Target, a PepSY domain-containing protein: MRVTRLPLLALLAALSLGSPALAGDADHQRARKAVAKGEALPLDVMLQRLAKVAPGEVIDIEFERERGRWVYEFKVLQPDGAIREVEMDAKTAQVLEIEIERP

Starting design, an 84-residue minibinder: DEEERRRREEFFREFKRRYRRVLARLREELKAIDDEAIRRRAERLVDEAERLLREGEGDADGQYLVIAILRRIFRLIERWRARQ

Predicted complex (target, then binder):
């Protein structure tokens, strides 16, 4: 099975990544603020927890407010080319939902 | 404490290895892109992500930046594929 298609939503992400480390997008800035308030775990901690349930390379991260909670949504590339979408409670790292998107 | 620090260091070492591997695969796939503007732009993004992996501290911001660059590369590839 080959990785021939990588599903990504069209997004207005700027090519600011050649800039200083503070040139992230709005989701990342909101996550940093939530972490500073104690409302979310830092991303590196979340990625360590995610690796236990969905091994692979993360190719997309969203940080959203859902039902009064911060939620991380990760897209993880699988060895067979599928994309696993994992939602995690950003404060507890509890897995809320897992979906798989096949090529 | 000491075990947690070791676990974080091992995770970042593995993070670098995994993402360098994906970037190398992407660089090979970019050779098939016949749109020179898209290919050159994607290649520069691969270069930048590789630089961050080589020079970065492995903190949350650094890991985010690498993943954000990957997202951009995949979007460029998908744009090119949609026109095929």
């Amino acid at each position: 099975m080959r990785v021939t298609r990588l599903p990504l939503l069209a997004l207005l992400a700027a090519l600011s990544l050649g800039s200083p480390a503070l040139a992230g997008d709005a989701d990342h800035q909101r996550a940093r603020k939530a972490v500073a308030k104690g409302e979310a775990l830092p991303l590196d901690v979340m990625l360590q927890r995610l690796a236990k349930v969905a091994p692979g390379e993360v190719i997309d991260i969203e940080f959203e407010r859902e039902r009064g909670r911060w939620v991380y949504e990760f897209k993880v590339l699988q060895p067979d080319g599928a994309i696993r979408e994992v939602e995690m409670d950003a404060k507890t790292a509890q897995v809320l939902e897992i979906e798989i998107e096949r090529p | 404490d000491e075990e947690e620090r070791r676990r974080r260091e091992e995770f970042f070492r593995e993070f670098k290895r995994r993402y360098r591997r994906v970037l190398a695969r992407l660089r090979e796939e970019l050779k098939a892109i016949d749109d020179e503007a898209i290919r050159r732009r994607a290649e520069r993004l691969v270069d930048e992500a590789e630089r961050l992996l080589r020079e970065g501290e492995g903190d949350a911001d650094g890991q985010y930046l690498v993943i954000a660059i990957l997202r951009r590369i995949f979007r460029l590839i998908e744009r090119w594929r949609a026109r095929q």

The site on the target combines helical residues, including H28, R32, L43, D44 and L47, with a strand running from E57 to I61. The binder meets it with helices 1 and 3. All structures and effects described here are computed, not measured. Each step changes the parent, meaning the best design so far, and is compared with it.

Q: Step 1 makes Q63->R in binder helix 3. What happens?

A: Predicted affinity is much lower. Q63 lies against target L47, whereas the arginine variant has no reliable modelled placement. A longer, charged side chain may be hard to fit beside that leucine. The parent stays.

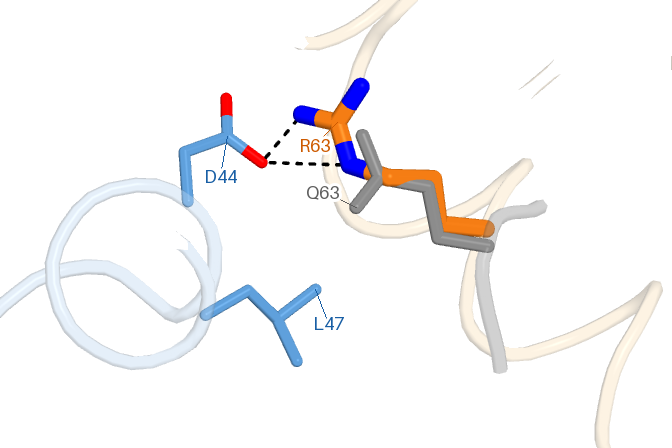
Q63->R with target D44 and L47, showing the old side chain in gray, the new one in orange and target residues in blue. Dashes in these pictures mark polar contacts in a single prediction; only those that persist from model to model count as bonds in the text.

Q: What does E29->R, a charge reversal in helix 1, do in step 2?

A: Predicted binding is essentially unchanged. The binder shifts, but neither side chain keeps a steady contact with the target, which probably explains why the charge matters little. The change is not kept.

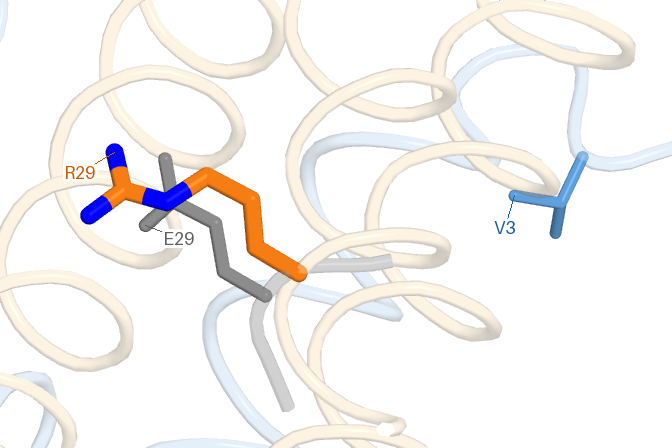
E29->R with target V3.

Q: Step 3 combines R8->T and R25->K in helix 1 with F74->M in helix 3. How does it fare?

A: The predicted loss is large. Binder R8 grazes target D44, V45 and Q48, and threonine grazes only Q48. Position 25 makes no lasting contact either way. M74 keeps the phenylalanine's contact with target I59 but loses L8. No single change can be blamed, and all are dropped.

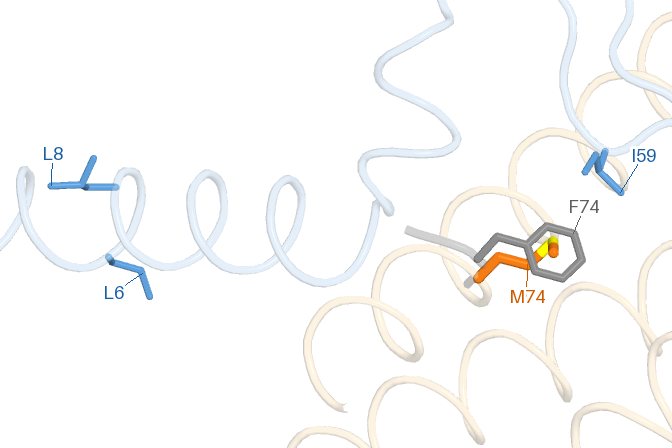
F74->M with target L6, L8 and I59.

Q: What follows from E78->W in helix 3 in step 4?

A: It is expected to reduce affinity. The glutamate has no steady partner, while tryptophan rests on target S16. The binder moves, its R71 gaining a hydrogen bond to the backbone of target A21 and its I67 leaving target L47. The added contacts may not compensate for the displacement, and the parent stands.

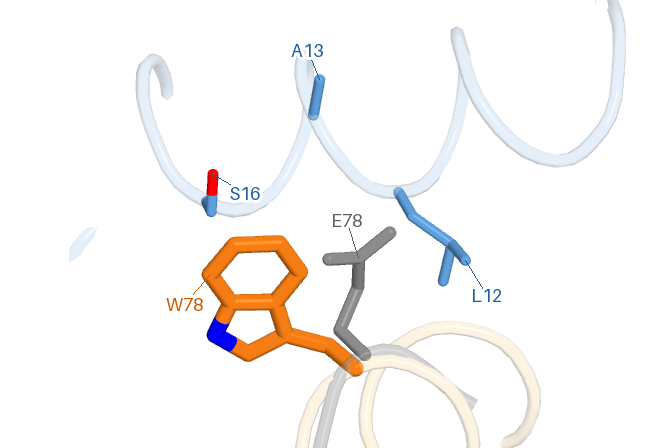
E78->W with target L12, A13 and S16, the old binder overlaid on the new pose.

Q: Step 5 tries Y64->H in helix 3. Does the kind of ring matter?

A: Predicted binding is greatly reduced. Tyrosine sits against target G24, H28 and L43. Histidine retains H28 and L43 and trades G24 for I61, so the contacts alone explain little. Its smaller, more polar ring may suit these leucine and isoleucine surfaces poorly. The change is discarded.

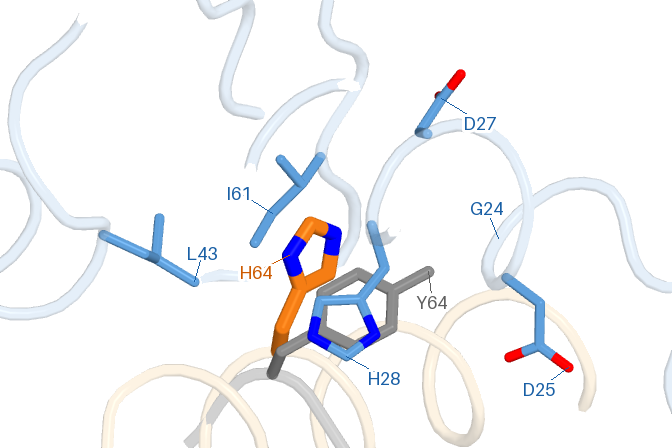
Y64->H with target G24, D25, D27, H28, L43 and I61.

Q: Step 6 brings Q63->I, Y64->F and I67->F together in helix 3. What is the effect?

A: The set is predicted to be very damaging. I63 adds target L43 to L47, and F64 spreads onto target D27, A31, I61, F63 and Y72. F67 stays on the strand but leaves L47. The binder shifts, pulling its Y19 and V22 off target E57. The combined bulk may disturb the fit, though no change is isolated. None is kept.

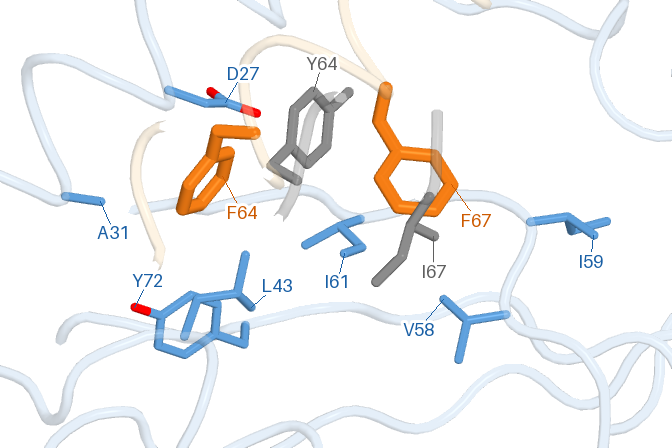
Y64->F and I67->F with target D27, A31, L43, V58, I59, I61 and Y72.

Q: How do E48->L in helix 2, with A60->Y and L70->I in helix 3, perform in step 7?

A: Predicted affinity falls sharply, and the modelled pose becomes uncertain. In the parent, E48 has no steady target contact, L70 only brushes target V58, and A60 nestles against target L43 and D44. Crowding by tyrosine is plausible, but unproven in this combination. The parent remains.

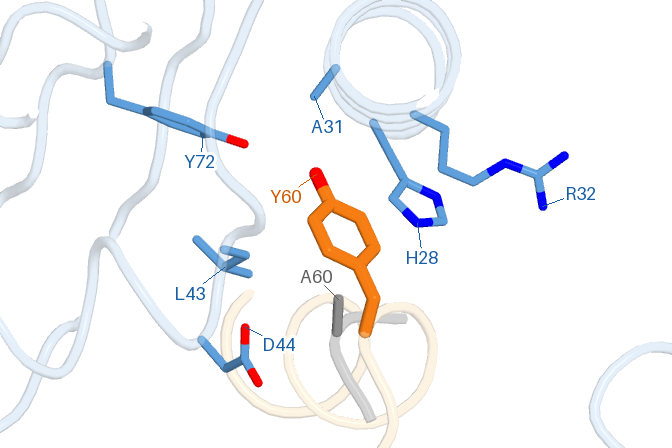
A60->Y with target H28, A31, R32, L43, D44 and Y72.

Q: Step 8 makes R8->V, Y64->R and L65->E. What results?

A: There is a large predicted loss, with no dependable pose. Binder R8 makes only light contacts in the parent, and L65 none that persist. Replacing the ring beside target H28 and L43 with a charged chain is a likely cost, although the changes cannot be separated. All are set aside.

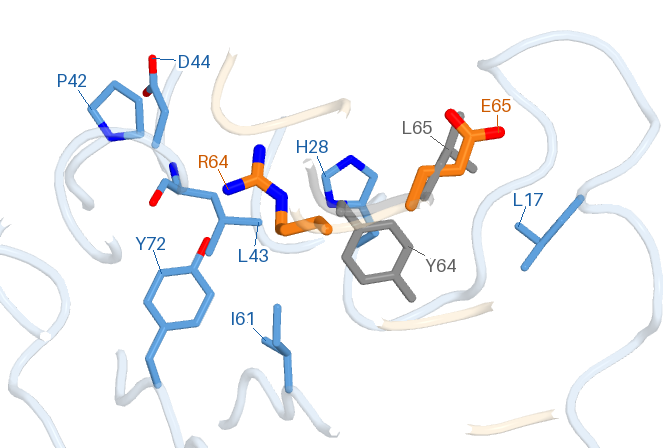
Y64->R and L65->E with target L17, H28, P42, L43, D44, I61 and Y72, the variant overlaid on the parent's pose.

Q: What do E48->N, L70->A and R75->Y do in step 9?

A: They are expected to reduce affinity greatly, and the binder cannot be placed with confidence. Of the original residues, only L70 even skims the target, at V58, so the contacts do not explain the result. An effect on the binder's own helix packing is possible. The parent is retained.

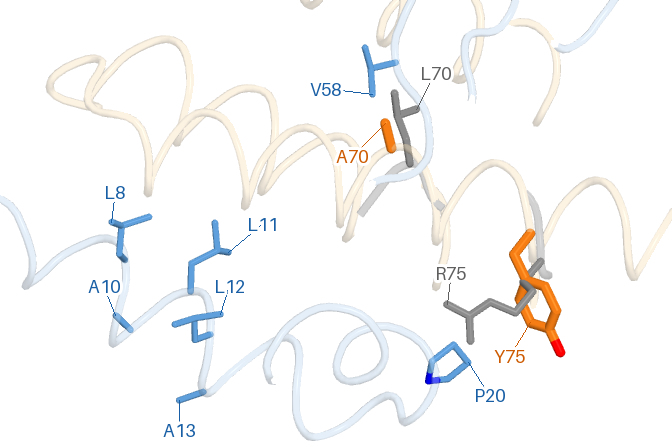
R75->Y and L70->A with target L8, A10, L11, L12, A13, P20 and V58.

Q: Step 10 tests R8->P, E48->F and R81->K. How does this design compare?

A: Its predicted affinity is far lower. P8 only grazes target Q48, the previously unengaged position 48 now meets target L11, and position 81 still has no steady partner. The pose shifts. Proline lacks the backbone NH used in helical hydrogen bonding and may distort helix 1, but its share is unknown. Nothing carries forward.

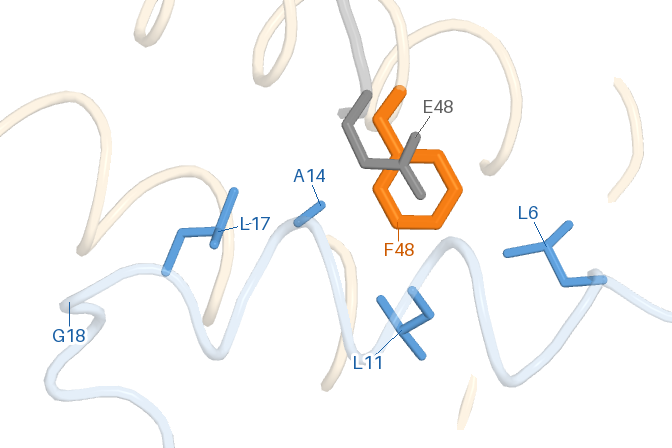
E48->F with target L6, L11, A14, L17 and G18.

Q: Step 11 combines R18->K in helix 1 with Y64->F and F74->Y in helix 3. What happens?

A: Predicted binding is improved. Where R18 rests on target E57, lysine hydrogen-bonds to the backbone of target G56. F64 keeps target H28 and L43, leaves G24 and adds D27, A31 and I61. Y74 retains target I59 and releases L8.

As the binder shifts, its F15 reaches target L47, its L65 meets target H28, and its R25 forms a salt bridge with target E57, which Y19 no longer packs against. Losing the hydroxyl may let ring 64 settle into a largely nonpolar patch, but Y64->F also appears in step 6, and the credit belongs to the group. This design becomes the parent.

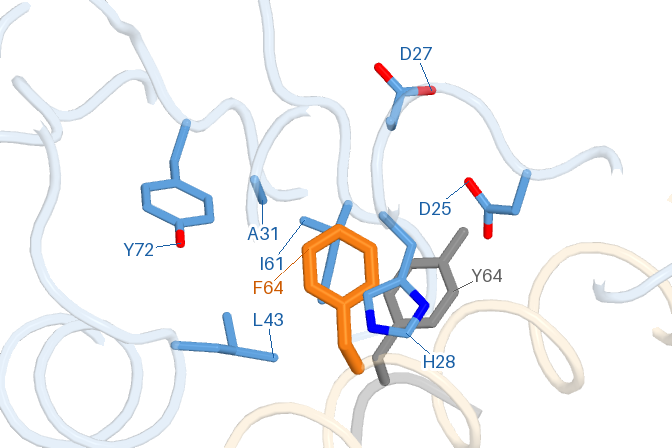
Y64->F with target D25, D27, H28, A31, L43, I61 and Y72.

Q: What does I67->M in helix 3 do in step 12?

A: It is predicted to be highly damaging. Isoleucine lies along target V58, I59, D60 and I61, while the methionine variant has no trustworthy pose. A compact, branched side chain probably fits this strand better than a long, flexible one. I67 stays.

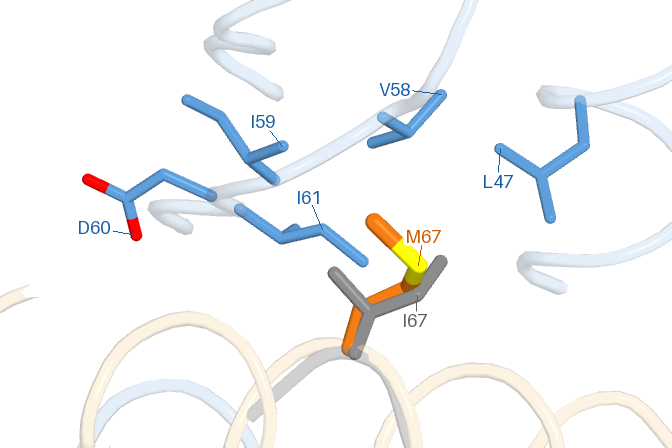
I67->M with target L47, V58, I59, D60 and I61, the variant overlaid on the parent's pose.

Q: Step 13 makes A68->L at the next position along. What is the outcome?

A: The change is expected to enhance affinity. Alanine scarcely reaches target D25, whereas leucine packs against it. The longer side chain probably fills spare room beside this target helix. L68 joins the parent.

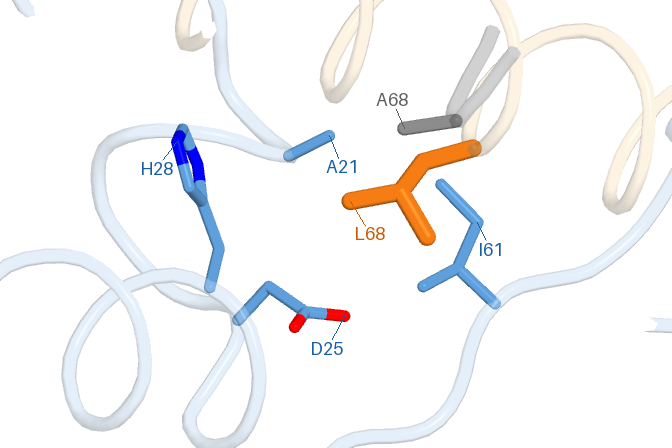
A68->L with target A21, D25, H28 and I61.

Q: How does R71->V in helix 3 fare in step 14?

A: It brings a large predicted loss. Arginine forms salt bridges with target D25 and D60, while valine only brushes target I59 and D60. The binder moves, and its I67 also loses target D60. These acidic residues appear to need a long, positive partner, and R71 is kept.

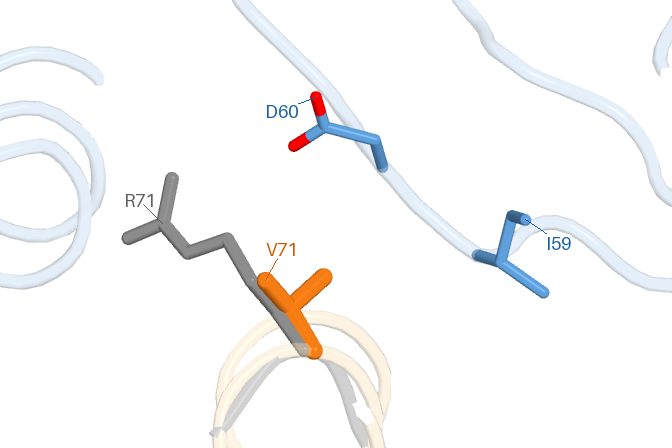
R71->V with target I59 and D60, the old binder overlaid on the new pose.

Q: Step 15 makes F12->N in helix 1. What follows?

A: Predicted affinity is higher. Phenylalanine has no steady target contact, but asparagine hydrogen-bonds to target D44. The pose adjusts, bringing binder R8 onto target V45 and binder Q63 onto target L47. An amide that donates a hydrogen bond likely suits the carboxylate better than a nonpolar ring. N12 is carried forward.

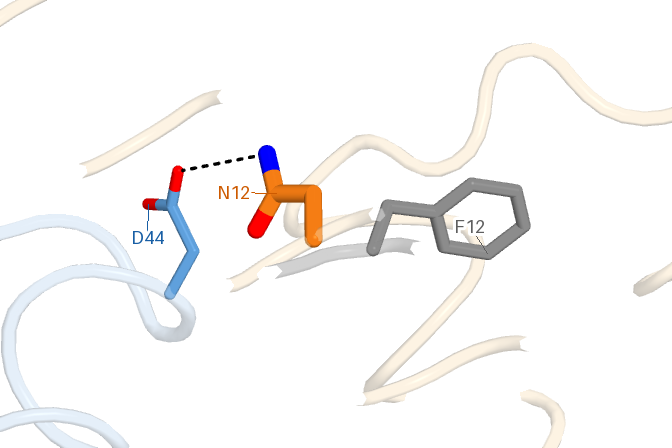
F12->N with target D44.

Q: What is the effect of R8->W in helix 1 in step 16?

A: Predicted binding is strongly reduced. In this parent, R8 forms a salt bridge with target D44 and leans on V45. Tryptophan packs on D44 but cannot pair with its charge, and binder Q63 loses D44 as the pose shifts. The missing salt bridge is a likely cause, and the parent stands.

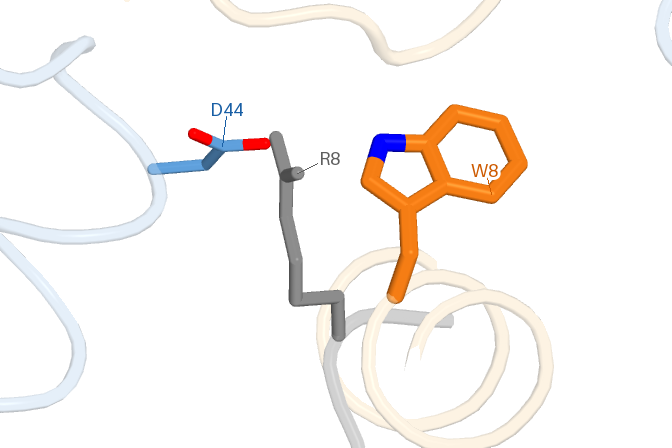
R8->W with target D44, the old binder overlaid on the new pose.

The best design overall comes from step 15 and carries F12->N, R18->K, Y64->F, A68->L and F74->Y. Its predicted affinity is much higher than the starting design's, and its interface is modelled with confidence.

Final design: DEEERRRREEFNREFKRKYRRVLARLREELKAIDDEAIRRRAERLVDEAERLLREGEGDADGQFLVILILRRIYRLIERWRARQ

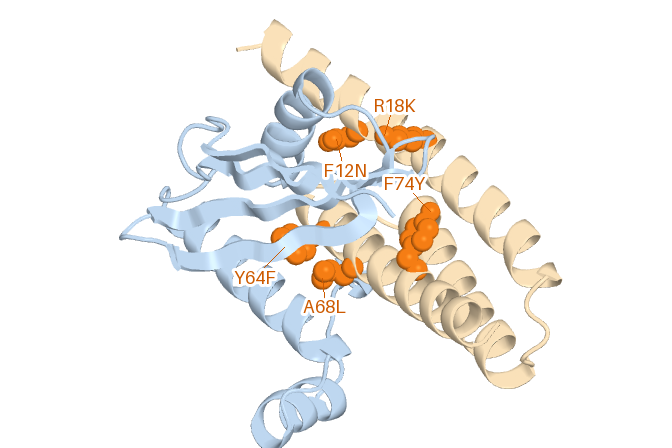
The whole final complex, with the target in pale blue, the binder in pale orange and side chains that differ from the start as orange spheres.

For this target, the predictions favor a nonpolar center on binder helix 3. That means a large, uncharged ring at 64 against target H28, A31, L43 and I61, isoleucine at 67 along the strand, and leucine at 68, which finally rests on target G24. Binder A60 and Q63 sit near target D44, while F11 and F15 cover target L47.

Around that center, they favor positive or hydrogen-bonding partners for the target's acids: binder R71 for D60, R8 and N12 for D44, and R25 and Y74 for E57. Binder D61 pairs with target H28 and R32, and binder K18 and Y19 bond to the target backbone at G56 and V58. Several of these roles are seen in the final model without being tested singly.

The predictions disfavor arginine at 63, histidine at 64, methionine at 67, valine at 71, and tryptophan at 8 or 78. Added contacts alone are a poor guide, since several variants gain them and still lose predicted affinity.